Q: The target is an AraC-type arabinose-binding/dimerisation domain-containing protein from Enterococcus.

Target sequence: MPSYCQIISSALPLSLESIGNDWIQKTIERPNGYPLYHWVQTTSGEGEILIEGQTITLSEGQGILIPPHMPHSYKSIDSWHTCFATFNGTIQERIPKILGTDQWVLGENTTKFSYTQWIEETLEKYESHQINSLTTSKDVYSFLQQLSFGNVRTPMKIA

Starting minibinder sequence: MLLKVENKTFEHKGKIFYVRLELFQNGDFYYVKVYHDPDFSEEEFHELVKVVQKKYIKEILSN

A: All structures and outcomes here come from computation, with no affinity measured.

Q: What do the binder mutations F29H, Y31L and F40Y do together?

A: The variant is computed to be strongly unfavorable. On the binder's third strand, F29H gives up contact with target Y126, N132 and S133. Nearby, Y31L loses target I131 and a hydrogen bond to target H129, while loop residue 40 still meets target W23. Shrinking both aromatic side chains may leave this patch poorly covered, but the mutations' effects cannot be separated.

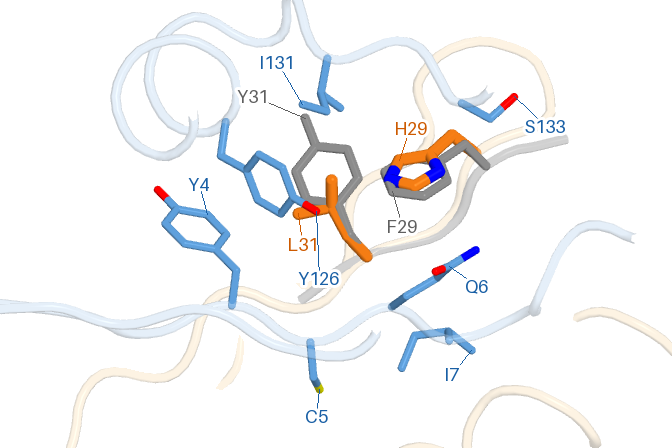
F29H and Y31L near target Y4, Q6, Y126 and I131, with old side chains gray, new ones orange and target residues blue. The close-ups each come from a single predicted structure, whose polar contacts are dashed; the discussion ignores those that don't recur across predictions.

Q: How about Y31F with K33Q and H36L?

A: A much weaker binder is expected. Phenylalanine keeps position 31 against target Y4, Y126 and I131 but lacks the hydroxyl to bond with target H129. On the same strand, K33Q trades a salt bridge to target E127 and contact with target P2 for a hydrogen bond to target Y4. Loop residue 36 stays beside target W23. The lost polar interactions are a possible cause.

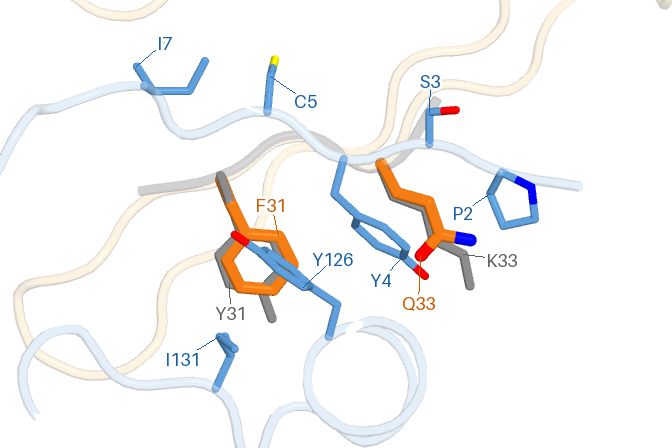
Y31F and K33Q beside target P2, Y4, Y126 and I131.

Q: What happens with V34Q, on that same strand?

A: It is computed to be neutral. Either residue pairs with target S3 through a backbone hydrogen bond, which probably explains why the side chain can change.

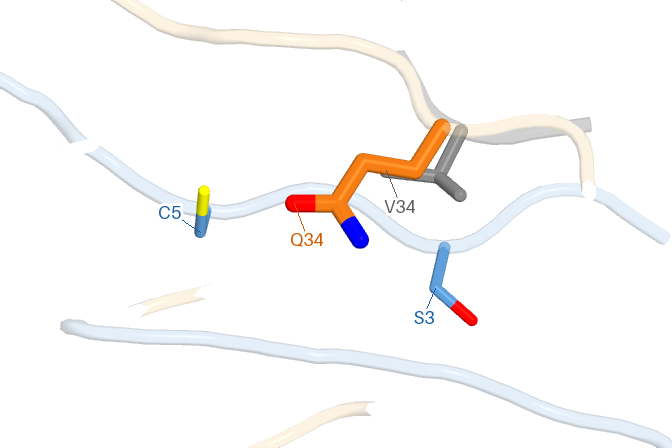
V34Q next to target S3 and C5.

Q: And F24I, F29H and E42Y combined?

A: Predicted binding stays about the same. In the binder's first helix, Y42 keeps the contact with target F84, reaches target Q25, R30 and V40, and hydrogen bonds to target Y74. However, I24 on the second strand only grazes target H129, and binder Y31 loses its bond to that histidine. H29 covers less surface than phenylalanine, though it bonds to target S133. Gains and losses may cancel.

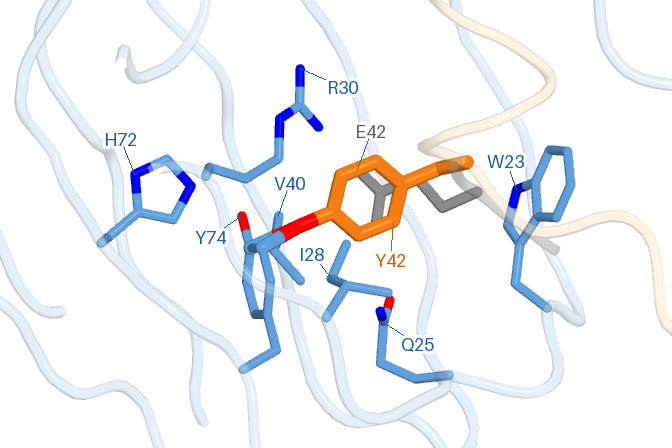
E42Y among target Q25, R30, V40 and Y74.

Q: Does I57L, farther along the helix, make a difference?

A: Little change is computed. The contact shifts from target I7 to target I8, so a similar hydrophobic side chain still meets an isoleucine.

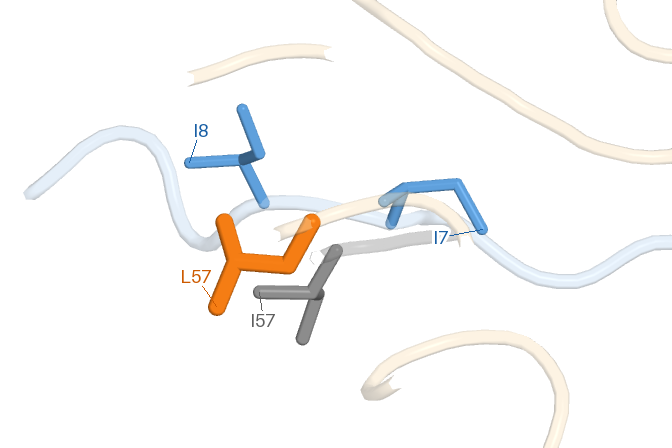
I57L alongside target I7 and I8.

Q: What about V32M with S41I?

A: This variant is expected to bind much like the parent sequence. M32 keeps the backbone pairing with target C5 and the contact with target I7, and adds side-chain contact with that cysteine. In the loop, I41 lies against target K26 as serine does, but binder D39 loses its backbone hydrogen bond to that lysine. The extra bulk brings no evident net gain.

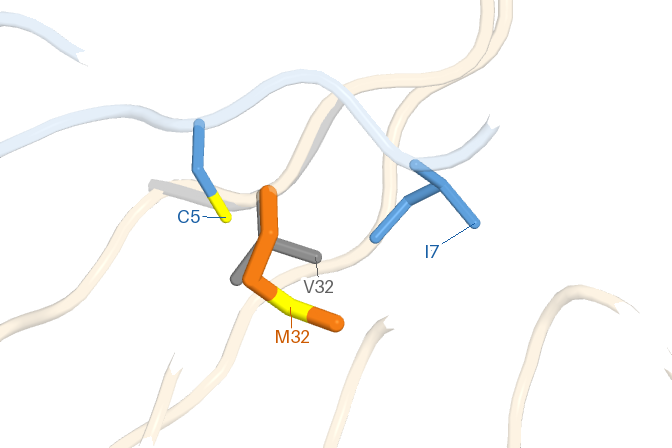
V32M beside target C5 and I7.

Q: How does F24W with F40M fare?

A: The pair is computed to be favorable, and the variant becomes the parent sequence. W24 still rests on target H129, and M40 on target W23. In the helix, binder E42 and H46 gain hydrogen bonds to target H38 and S18, respectively, while binder F45 leaves S18. A flexible methionine might let the helix settle differently, or the larger ring might cover the histidine better, but neither mutation is tested alone.

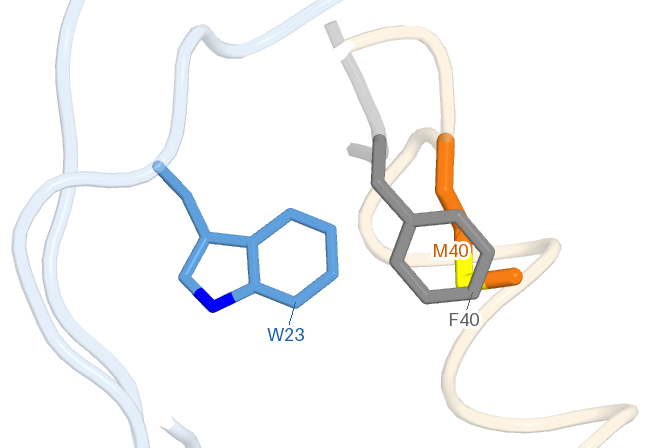
F40M next to target W23.

Q: What comes of L23Y and Y56H?

A: The expectation is a weaker binder. On the second strand, Y23 makes fuller contact with target I7 than leucine does, and H56 in the helix still touches that isoleucine. A smaller, more polar ring at 56 may suit this hydrophobic partner less well, though the contacts themselves do not explain the decline.

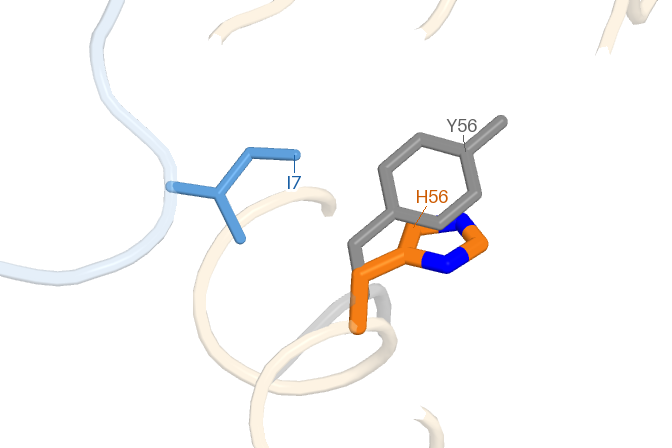
Y56H beside target I7.

Q: What does Y31E do alone?

A: It is computed to be highly unfavorable. Glutamate retains target Y126 but loses target Y4, I131 and the hydrogen bond to H129. The likely problem is that a charged side chain replaces a broad ring in a largely aromatic and hydrophobic patch. With no other mutation present, this shows that position 31 itself matters.

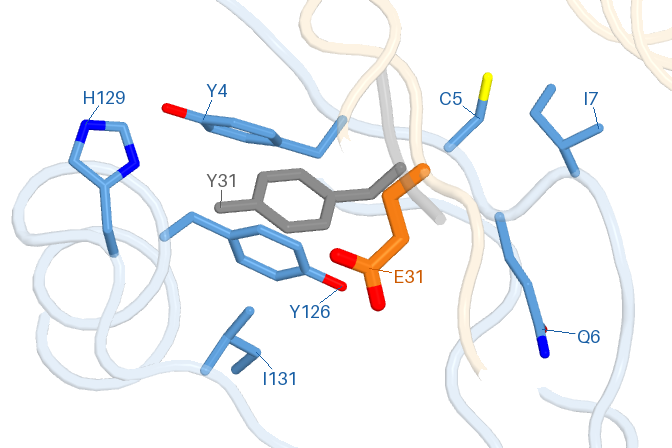
Y31E among target Y4, Y126, H129 and I131.

Q: And its neighbor, V32A?

A: This one is expected to be a stronger binder, and it is carried forward into the parent sequence. Alanine keeps the backbone bond to target C5 and releases target I7, which binder L23 now contacts. A small side chain may let the two proteins fit together more easily here. Size alone is probably not decisive, since the variant with methionine is neutral.

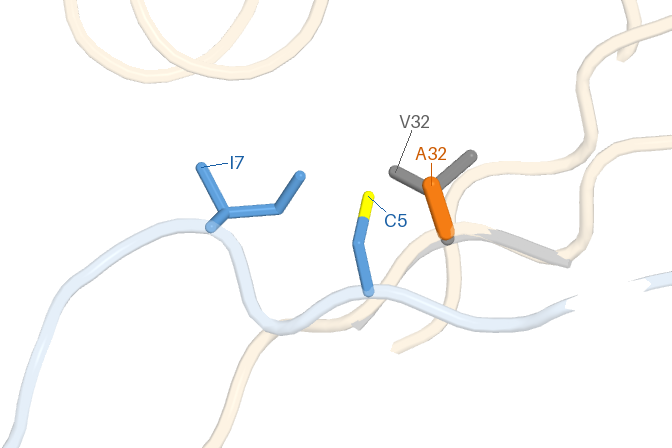
V32A near target C5 and I7.

Q: What is the result of V34T, Q53W and I57V?

A: Together they are computed to be very unfavorable. T34 preserves the backbone pairing with target S3, and V57 still touches target I7. In the helix, W53 also touches I7 but loses glutamine's hydrogen bond to the backbone of target Q6. That loss is a plausible cause, although binder E42 and E43 also lose their contacts with target Q25 and I28, respectively.

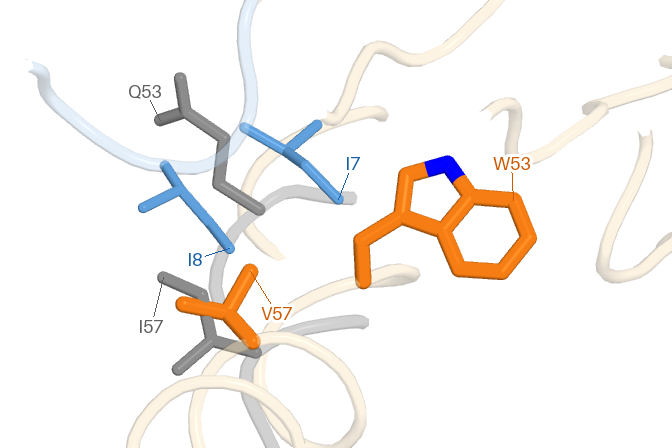
Q53W and I57V near target I7 and I8, with the old binder laid onto the new pose.

Q: How do A32L and F45N compare with the parent sequence?

A: They give a weaker predicted binder. L32 adds side-chain contact with target C5 and I7, filling space that alanine leaves open. In the helix, F45N loses target S3 and F84, retaining only W23. Removing a ring from between the target's aromatic residues could be costly, and so could restoring bulk at 32.

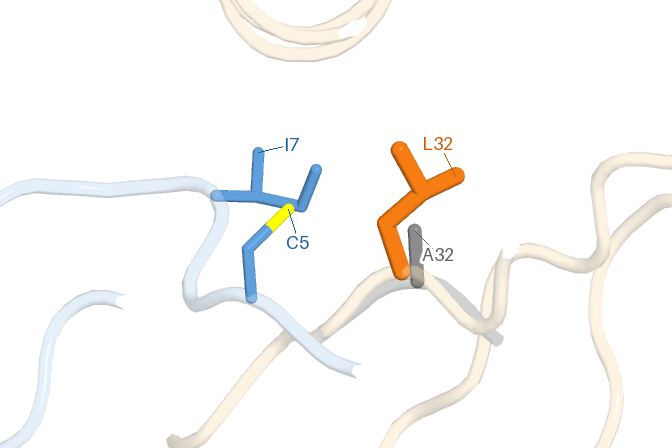
A32L beside target C5 and I7.

Q: What about D39G in the loop?

A: The computed effect is negligible. The hydrogen bond to target K26 comes from the binder's backbone, so glycine makes it too. The aspartate's charge appears to add little.

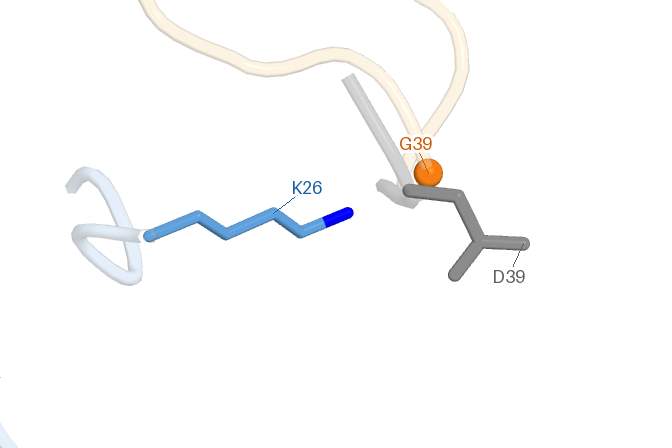
D39G next to target K26.

Q: And Y35F with S41T?

A: Neither stronger nor weaker binding is expected. F35, on the third strand, meets target P2 just as tyrosine does, suggesting that the hydroxyl is dispensable. T41 keeps target K26 and adds target I28, and binder E42 gains a hydrogen bond to target Y74, without a clear overall benefit.

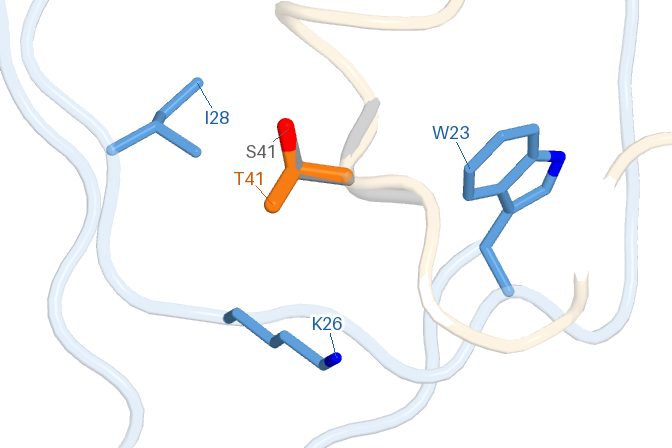
S41T near target W23, K26 and I28.

Q: What happens with W24L, Y31I and K33M?

A: The combination is computed to be severely unfavorable, and the binder cannot be placed reliably on the target, so its new contacts are unknown. In the parent sequence, W24 and Y31 both engage target H129, Y31 also covers target Y4, Y126 and I131, and K33 pairs with target E127. Removing both rings and the charge may strip too much from one region.

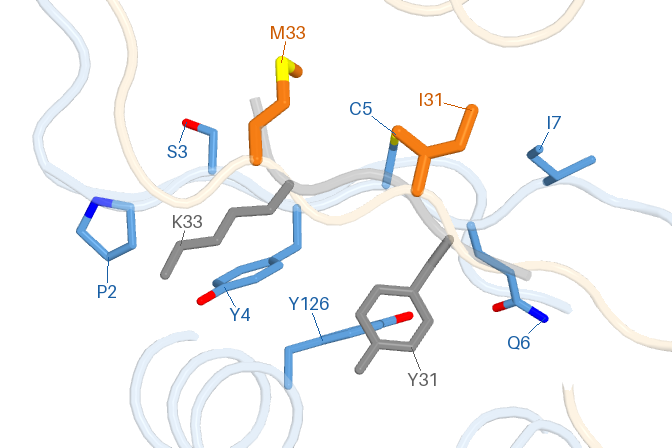
Y31I and K33M in an uncertain placement near target P2, Y4 and Y126.

Q: What do D39K, H46A and Y56Q do?

A: This variant is expected to be a weaker binder. K39 keeps the backbone bond to target K26, and Q56 still meets target I7. The largest contact change is in the helix, where H46A loses hydrogen bonds to target S18 and R30 and contact with target F84 and T86, keeping only Y34. Histidine offers both a flat ring and polar nitrogens, which seems to suit that mixed surface, but the other mutations may contribute.

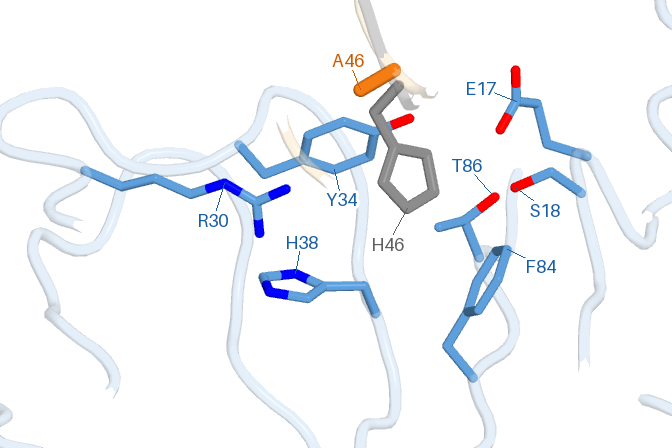
H46A among target S18, R30, Y34, F84 and T86.

Q: How does Q53L fare by itself?

A: It is computed to be sharply unfavorable. Leucine still contacts target I7 but cannot hydrogen bond to the backbone of target Q6. Binder E42 and H46 also lose their bonds to target H38 and S18. Since the tryptophan variant loses the same Q6 bond and also fares much worse, glutamine's amide probably helps anchor the helix.

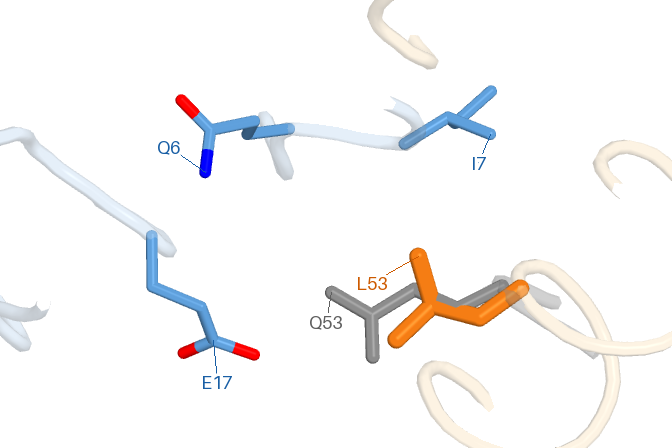
Q53L beside target Q6, I7 and E17.

Q: What about V34I, E43Y and I57L?

A: A stronger binder is expected, and all three mutations are kept. In the helix, Y43 retains target I28 and adds target R30, whose positively charged group can interact well with an aromatic ring. I34 preserves the backbone bond to target S3, and L57 shifts from target I7 to I8. Binder F29 loses target N132 and S133. E43Y is a plausible source of the gain, given the earlier neutral results for V34Q and I57L, but it is never isolated.

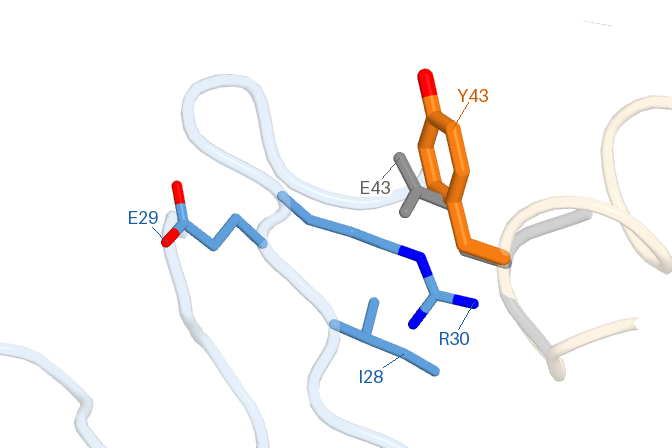
E43Y near target I28, E29 and R30.

Q: Which design is best overall?

A: That last variant, which carries F24W, V32A, V34I, F40M, E43Y and I57L. It has a confidently predicted interface and is expected to be a much stronger binder than the starting design.

Final sequence: MLLKVENKTFEHKGKIFYVRLELWQNGDFYYAKIYHDPDMSEYEFHELVKVVQKKYLKEILSN

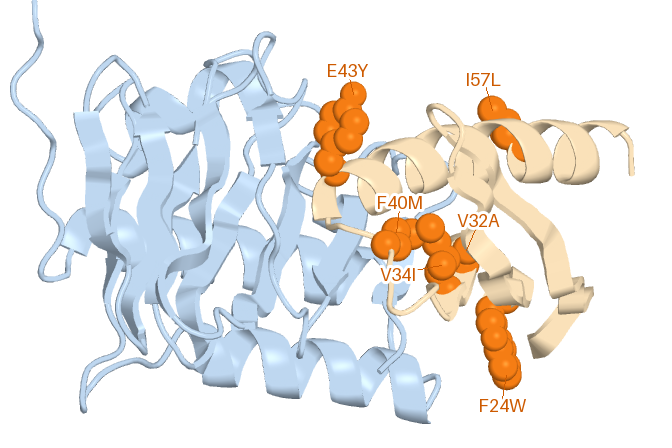
The final complex, with the target pale blue, the binder pale orange and side chains that differ from the start as orange spheres.

Q: What does this target want from a binder?

A: The predictions favor a strand whose backbone pairs with target I7, C5 and S3 through binder positions 30, 32 and 34. Alanine is preferred at 32, while 34 is more permissive. Tyrosine is favored at 31, against target Y4, Y126 and I131, and every variant replacing it is computed to be far worse. Binder W24 against target H129 and K33 beside target P2 and Y4 have support only from combined mutations.

Along the helix, the predictions favor glutamine at 53 to hydrogen bond with the backbone of target Q6. With less certainty, they favor aromatic side chains at 43 by target I28 and R30, at 45 by target W23 and F84, and at 56 by target I7, along with histidine at 46 to bond with target S18 and R30. Positions 35, 39 and 41 appear tolerant, and 57 accepts isoleucine or leucine. The clearest things to avoid are a negative charge at 31 and a hydrophobic replacement for Q53.